Mutating a nanobody against an AraC-like DNA-binding protein

The target was an AraC-like DNA-binding protein from Actinomycetes, or possibly one domain of it. Its binding site was mostly helical, with aromatic and aliphatic side chains bordered by acidic ones. The binder was a 124-residue nanobody, numbered here sequentially rather than by an antibody scheme. All structures and binding effects described below were computed, and none was measured in an experiment.

Target sequence: MHEDPARRWTVAALAAEAGMSRAAFAARFTGLVGEPPLTYLTGWRMALGADLLRDTDMTVAAVARTVGYEDPFAFSVAFKRARGVSPSGWRRVR

Starting nanobody: QVQLVESGGGLVQAGGSLKVSCAASGRLFSYLAMAWFRQAPGKEREFVSGINAFGITKYADSVKGRFTISRDNTKNTVSLQMDSLKPEDTAVYYCAAAFRPFGDYNSASAYDYWGQGTQVTVSS

The site ran from target W9, L14 and F29, through Y40, L41 and W44, to L48, D51, L52 and D55. The starting nanobody met it with R27, L28 and Y31 of CDR1, F54 of CDR2, and F99 through F102 of CDR3. Each design was made from, and compared with, the best one so far, called the template.

The first design, Y31N/F99A, was predicted to be harmful. In the template, Y31 lay against target W44, A47, L48 and D51 and hydrogen bonded to D51, while F99 covered target L48, L52 and T66. With both rings gone, the binder could not be placed reliably. Lost hydrophobic surface was a likely cause, though the blame could not be divided between the mutations.

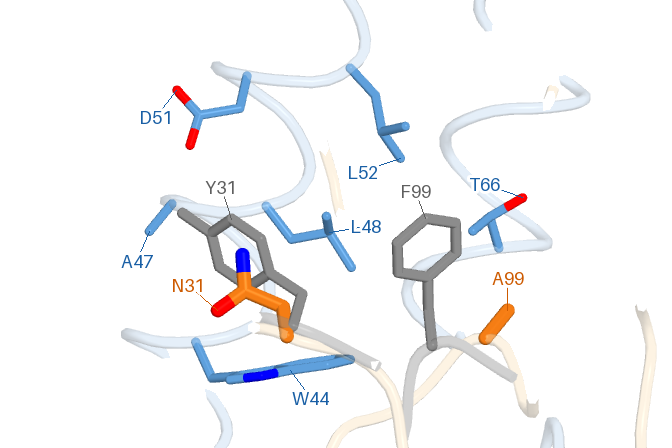
Y31N/F99A laid onto the template's pose near target W44, L48, D51 and T66, with old side chains gray, new ones orange and target residues blue. Here and below, any dashes link polar atoms that lie close in one sampled model; the description keeps to bonds found in a majority of the models.

N106I, in CDR3, was predicted to be neutral. Neither asparagine nor isoleucine made lasting contact with the target, so the added hydrophobic group apparently had nothing to bury against. The template was unchanged.

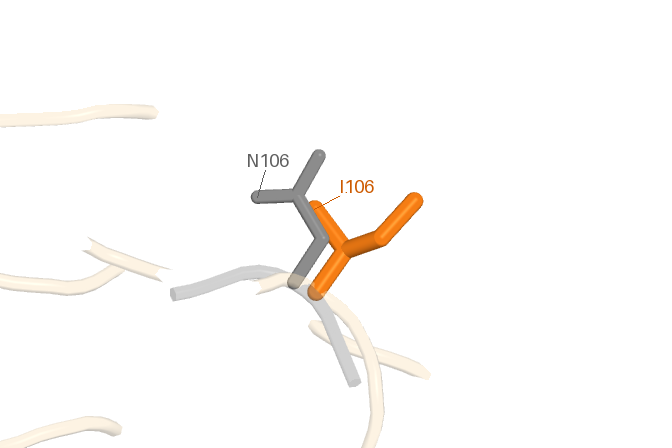
N106I, with the old binder laid onto the new pose and no target residue close enough to draw.

Predicted affinity held steady with L28V. Leucine had rested on target D51 and L52, and the shorter valine met L48 and L52 instead. Binder R27 drew closer against target D55, while F99 lost L52. This looked like an even trade of contacts, and the template kept its leucine.

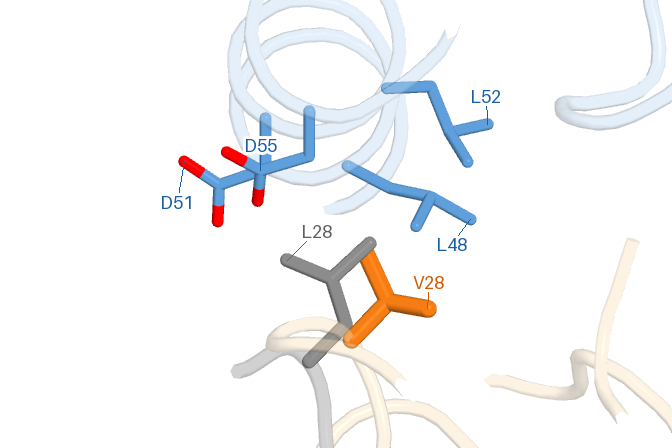
L28V beside target L48, D51, L52 and D55.

With F99D, predicted affinity fell. The phenylalanine had covered target L48, L52 and T66, and the aspartate version had no dependable binding pose. A carboxylate is costly to strip of water and offers leucines little in return, which probably made it a poor match for this patch.

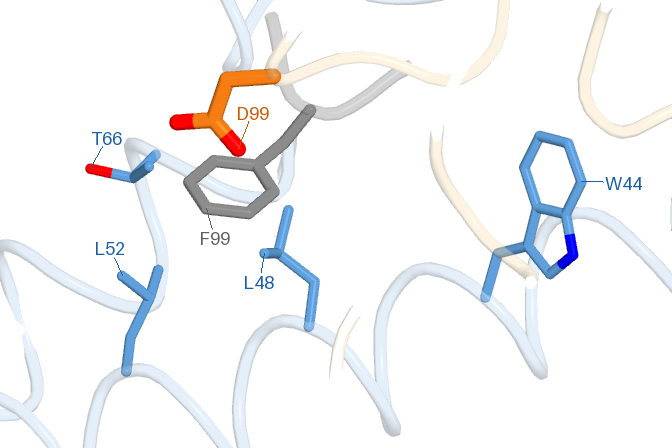
F99D near target W44, L48, L52 and T66.

R100F was predicted to be deleterious. The CDR3 arginine had leaned on target W9, and with phenylalanine there the binder's position became uncertain. A ring might seem a natural partner for tryptophan, but it may have lacked the flexibility or charge that this spot favored.

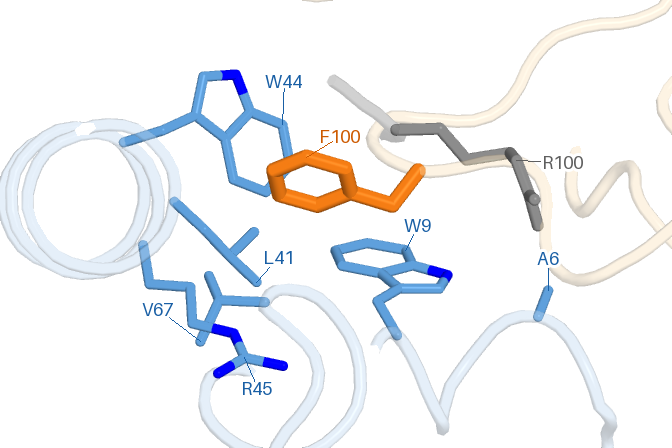
R100F laid onto the template's pose, near target A6, W9, L41 and W44.

D104S was predicted to be helpful. The CDR3 aspartate had sat close to target E17, a like charge, whereas serine only grazed it. Relief of that repulsion was the simplest explanation. Elsewhere, binder F54 gained target V33, F99 lost L52, and R100 came near the positive target R7. This design became the template.

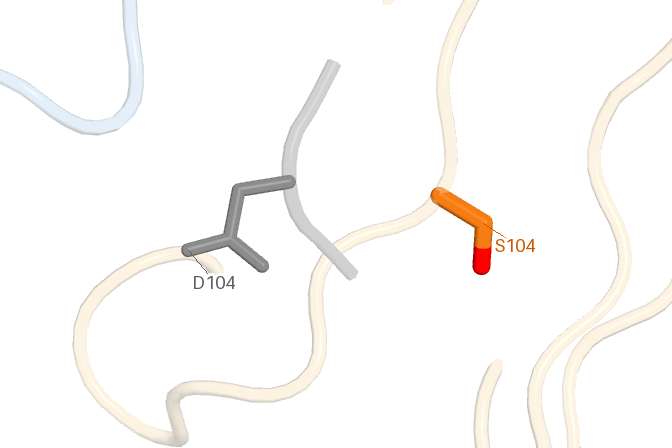
D104S, with the old binder laid onto the new pose and no target residue near enough to show.

Predicted affinity fell sharply with L28S/Y31P. L28 had touched target D51 and L52, and Y31 had lain along the helix carrying target W44 and L48, hydrogen bonding to D51 and the backbone of A47. No trustworthy pose remained. Serine gave up hydrophobic bulk, and proline removed the phenol and may have bent CDR1, but their effects could not be separated.

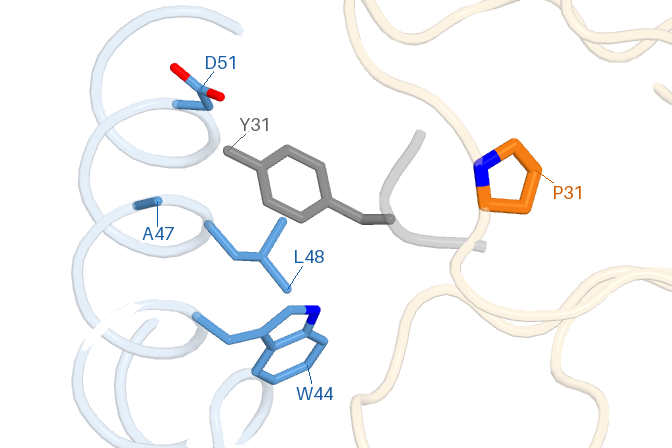
Y31P laid onto the template's pose, beside target W44, A47, L48 and D51.

The next design, F102W, was predicted to be beneficial. At this CDR3 position, phenylalanine had nestled among target L14, F29, Y40 and L41. Tryptophan kept all of these and also reached W9 and P37, suggesting that the hydrophobic pocket had room that the larger indole could fill. W102 joined S104 in the template.

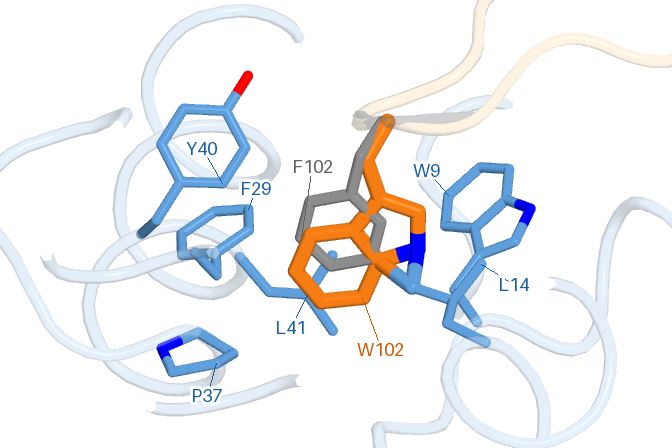
F102W among target W9, L14, F29, P37, Y40 and L41.

P101Y was predicted to be very harmful. Proline had fitted against target W9, L41 and W44, with its backbone hydrogen bonded to Y40. Tyrosine retained L41 and W44, touched T10 and hydrogen bonded to R45, but gave up W9 and the Y40 bond. The pose shifted, and binder F54 moved from target V33 to W44, while F99 lost W44 and R100 lost W9. The bulky ring probably could not fit without displacing the binder.

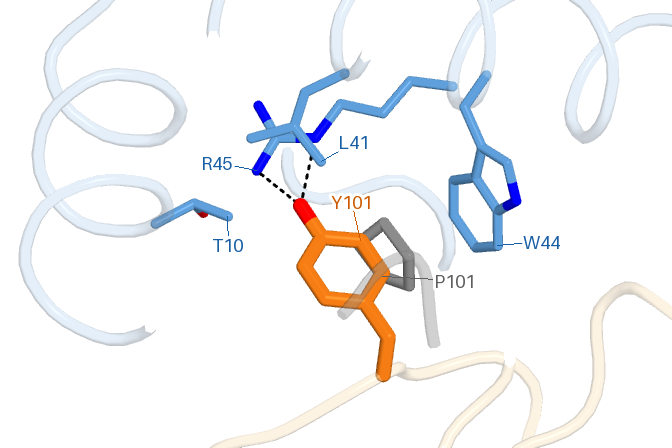
P101Y near target T10, L41, W44 and R45, with the old binder laid onto the new pose.

F54G caused a large fall in predicted affinity. The CDR2 phenylalanine had covered target V33 and Y40, and glycine, with no side chain, made no lasting contact. CDR3 suffered too, as F99 lost target W44 and W102 lost W9. Hydrophobic contact here therefore seemed to help seat the neighboring loop as well.

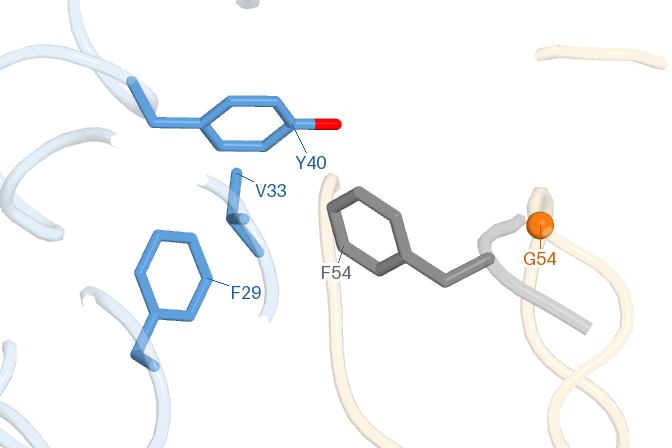
F54G beside target F29, V33 and Y40.

R100K was predicted to be harmless. In this template, arginine formed a salt bridge with target D4 and touched A6 and W9, but also lay near the like charge of R7. Lysine kept only W9. Binder Y105 also lost target A6, and D112 lost a salt bridge to R7. Shedding the repulsion may have offset these losses, and the template retained arginine.

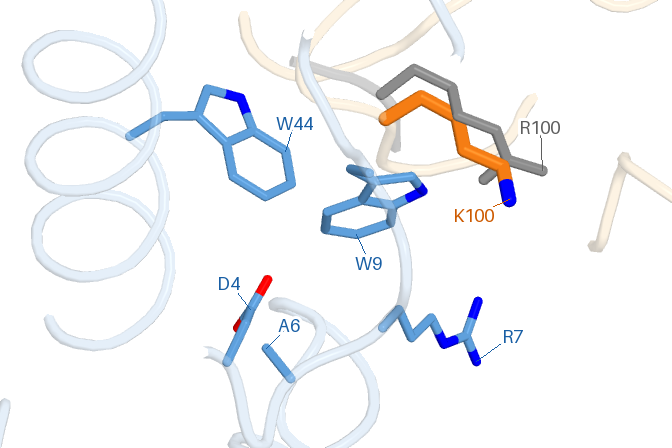
R100K near target D4, A6, R7, W9 and W44.

Y31F was predicted to be strongly deleterious. The ring still lay against target W44, A47 and L48, but contact with D51 disappeared, along with the hydrogen bonds to D51 and the A47 backbone. Because the two side chains differ only by a hydroxyl, this comparison pointed to those hydrogen bonds as a major part of the tyrosine's value.

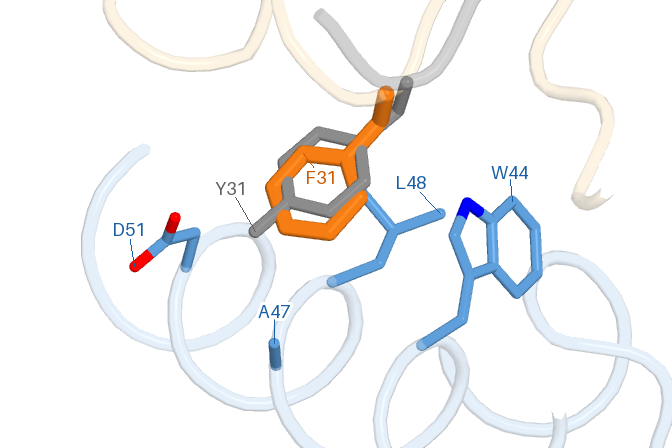
Y31F against target W44, A47, L48 and D51.

With I56F/F99I, predicted affinity dropped steeply. In CDR2, I56 had only brushed target L32, while phenylalanine contacted both R28 and L32 of the target. In CDR3, F99 had spanned target W44, L48 and T66, and isoleucine reached only W44. Binder L28 lost target D51 and R100 lost W9, although R27 and Y31 gained contacts with target D55 and the L48 backbone, respectively. Poorer coverage at position 99 was a plausible cause, but neither mutation was tested alone.

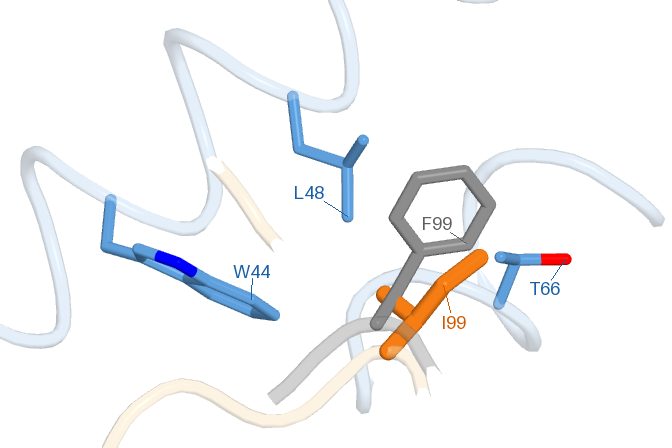
F99I near target W44, L48 and T66.

Predicted affinity rose with F54L. Leucine preserved the phenylalanine's contacts with target V33 and Y40 and added F29. Together with the glycine result, this suggested that the position needed hydrophobic bulk, and that a branched side chain fitted better than a flat ring. L54 was carried into the template.

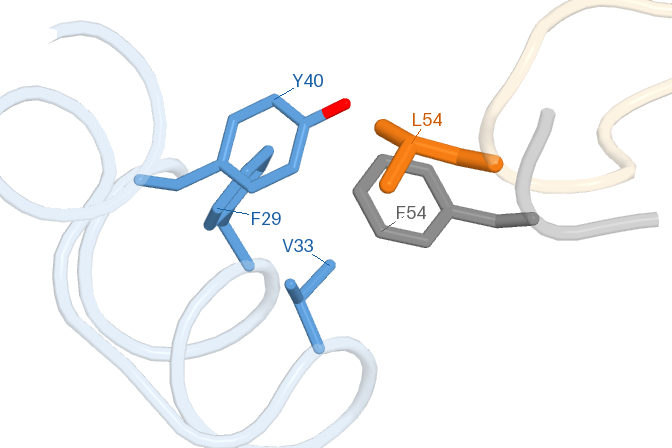
F54L beside target F29, V33 and Y40.

W102L was predicted to be highly deleterious. Leucine still touched target L14, F29 and Y40, but not W9, P37 or L41, and binder P101 lost its backbone hydrogen bond to target Y40. A new backbone bond from S104 to target E17 did not compensate. Like the comparison with phenylalanine, this implied that the pocket was best filled by a large ring system.

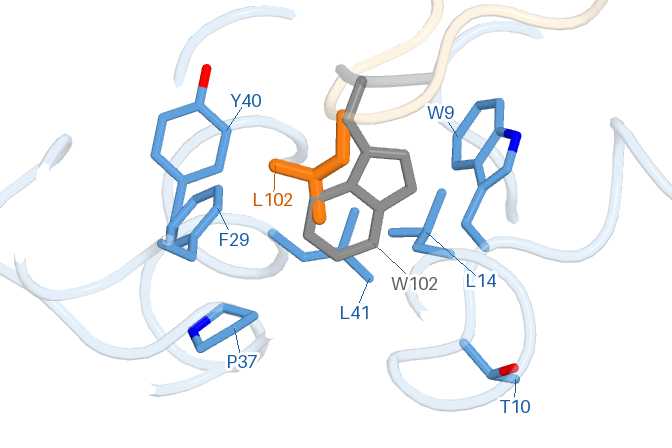
W102L among target W9, L14, F29, P37, Y40 and L41.

Y31I was predicted to do severe harm. Tyrosine had supplied both a flat face for target W44 and L48 and hydrogen bonds to A47 and D51. With isoleucine, which offered neither, the binder had no reliable placement. As with phenylalanine, hydrophobicity alone appeared insufficient.

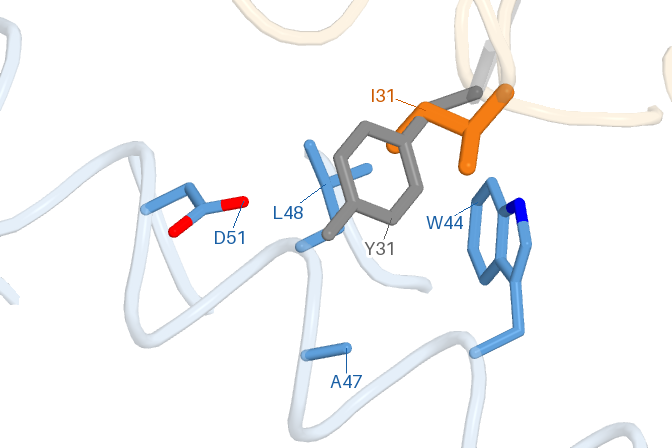
Y31I laid onto the template's pose, near target W44, A47, L48 and D51.

For R100W, the fall in predicted affinity was large. Tryptophan touched target R8 and W9 and avoided the repulsion from R7, but lost the salt bridge to D4. Lysine had lost that bridge at no apparent cost, so the contacts did not fully explain the result. Across the variants, a flexible, positive side chain seemed to suit position 100 better than an aromatic one.

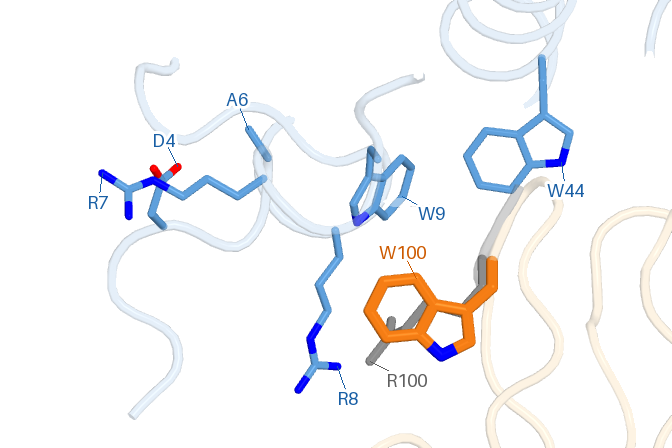
R100W near target D4, R7, R8 and W9.

K58N/Y105K was predicted to be beneficial. Position 58, in CDR2, had no lasting target contact before or after. In CDR3, Y105 had touched target A6, whereas lysine lay just within reach of E17, and binder L28 lost target L52. Attraction to E17 may have helped, but such a faint contact explained little, and neither mutation could be credited alone. Both entered the template.

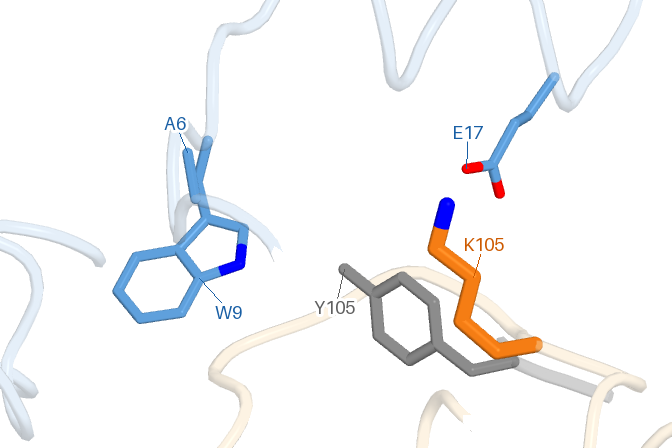
Y105K near target A6, W9 and E17.

R27H left predicted affinity about the same. The CDR1 arginine had lain against target D55 and formed a salt bridge with it. Histidine stayed against D55 and hydrogen bonded instead, so a polar partner seemed sufficient at this edge of the site. The template kept R27.

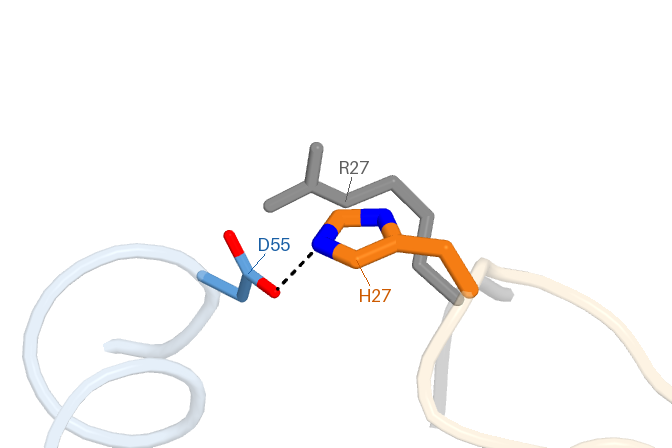
R27H beside target D55.

The best design overall carried F54L/K58N/F102W/D104S/Y105K. Its predicted affinity was far higher than that of the starting nanobody, and its interface was modelled with confidence, including a contact from framework Q1 to target T56 and M58.

Final nanobody: QVQLVESGGGLVQAGGSLKVSCAASGRLFSYLAMAWFRQAPGKEREFVSGINALGITNYADSVKGRFTISRDNTKNTVSLQMDSLKPEDTAVYYCAAAFRPWGSKNSASAYDYWGQGTQVTVSS

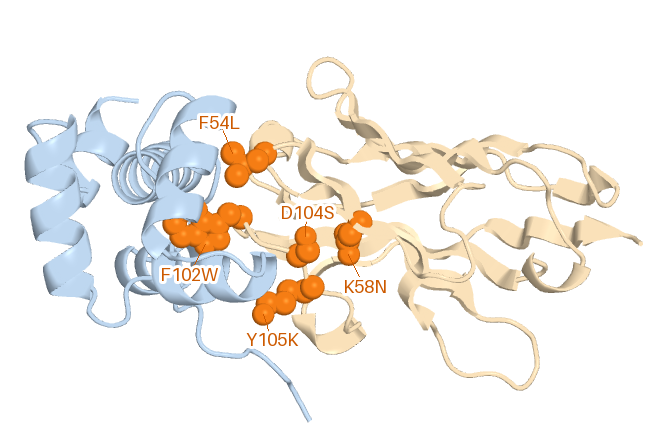
The final complex, with the target pale blue, the binder pale orange and side chains that differ from the start as orange spheres.

The predictions favored an interface carried by binder positions 31, 54, 99, 101 and 102. Position 31 called for tyrosine, with its ring against target W44 and L48 and hydrogen bonds to A47 and D51. Position 102 did best with tryptophan filling the pocket around target L14, F29, Y40 and L41, next to a compact proline at 101. Leucine was preferred at 54, against target F29, V33 and Y40. Phenylalanine was the best residue seen at 99, over target W44, L48 and T66, although only aspartate was tested there alone.

The edges were more forgiving, accepting arginine or histidine at 27, leucine or valine at 28, and arginine or lysine at 100. The predictions argued against acidic residues near target E17 or the L48 patch, aromatic rings at 100, a bulky side chain at 101, leaving the hydrophobic sites at 54 and 102 underfilled, and losing the hydroxyl of Y31.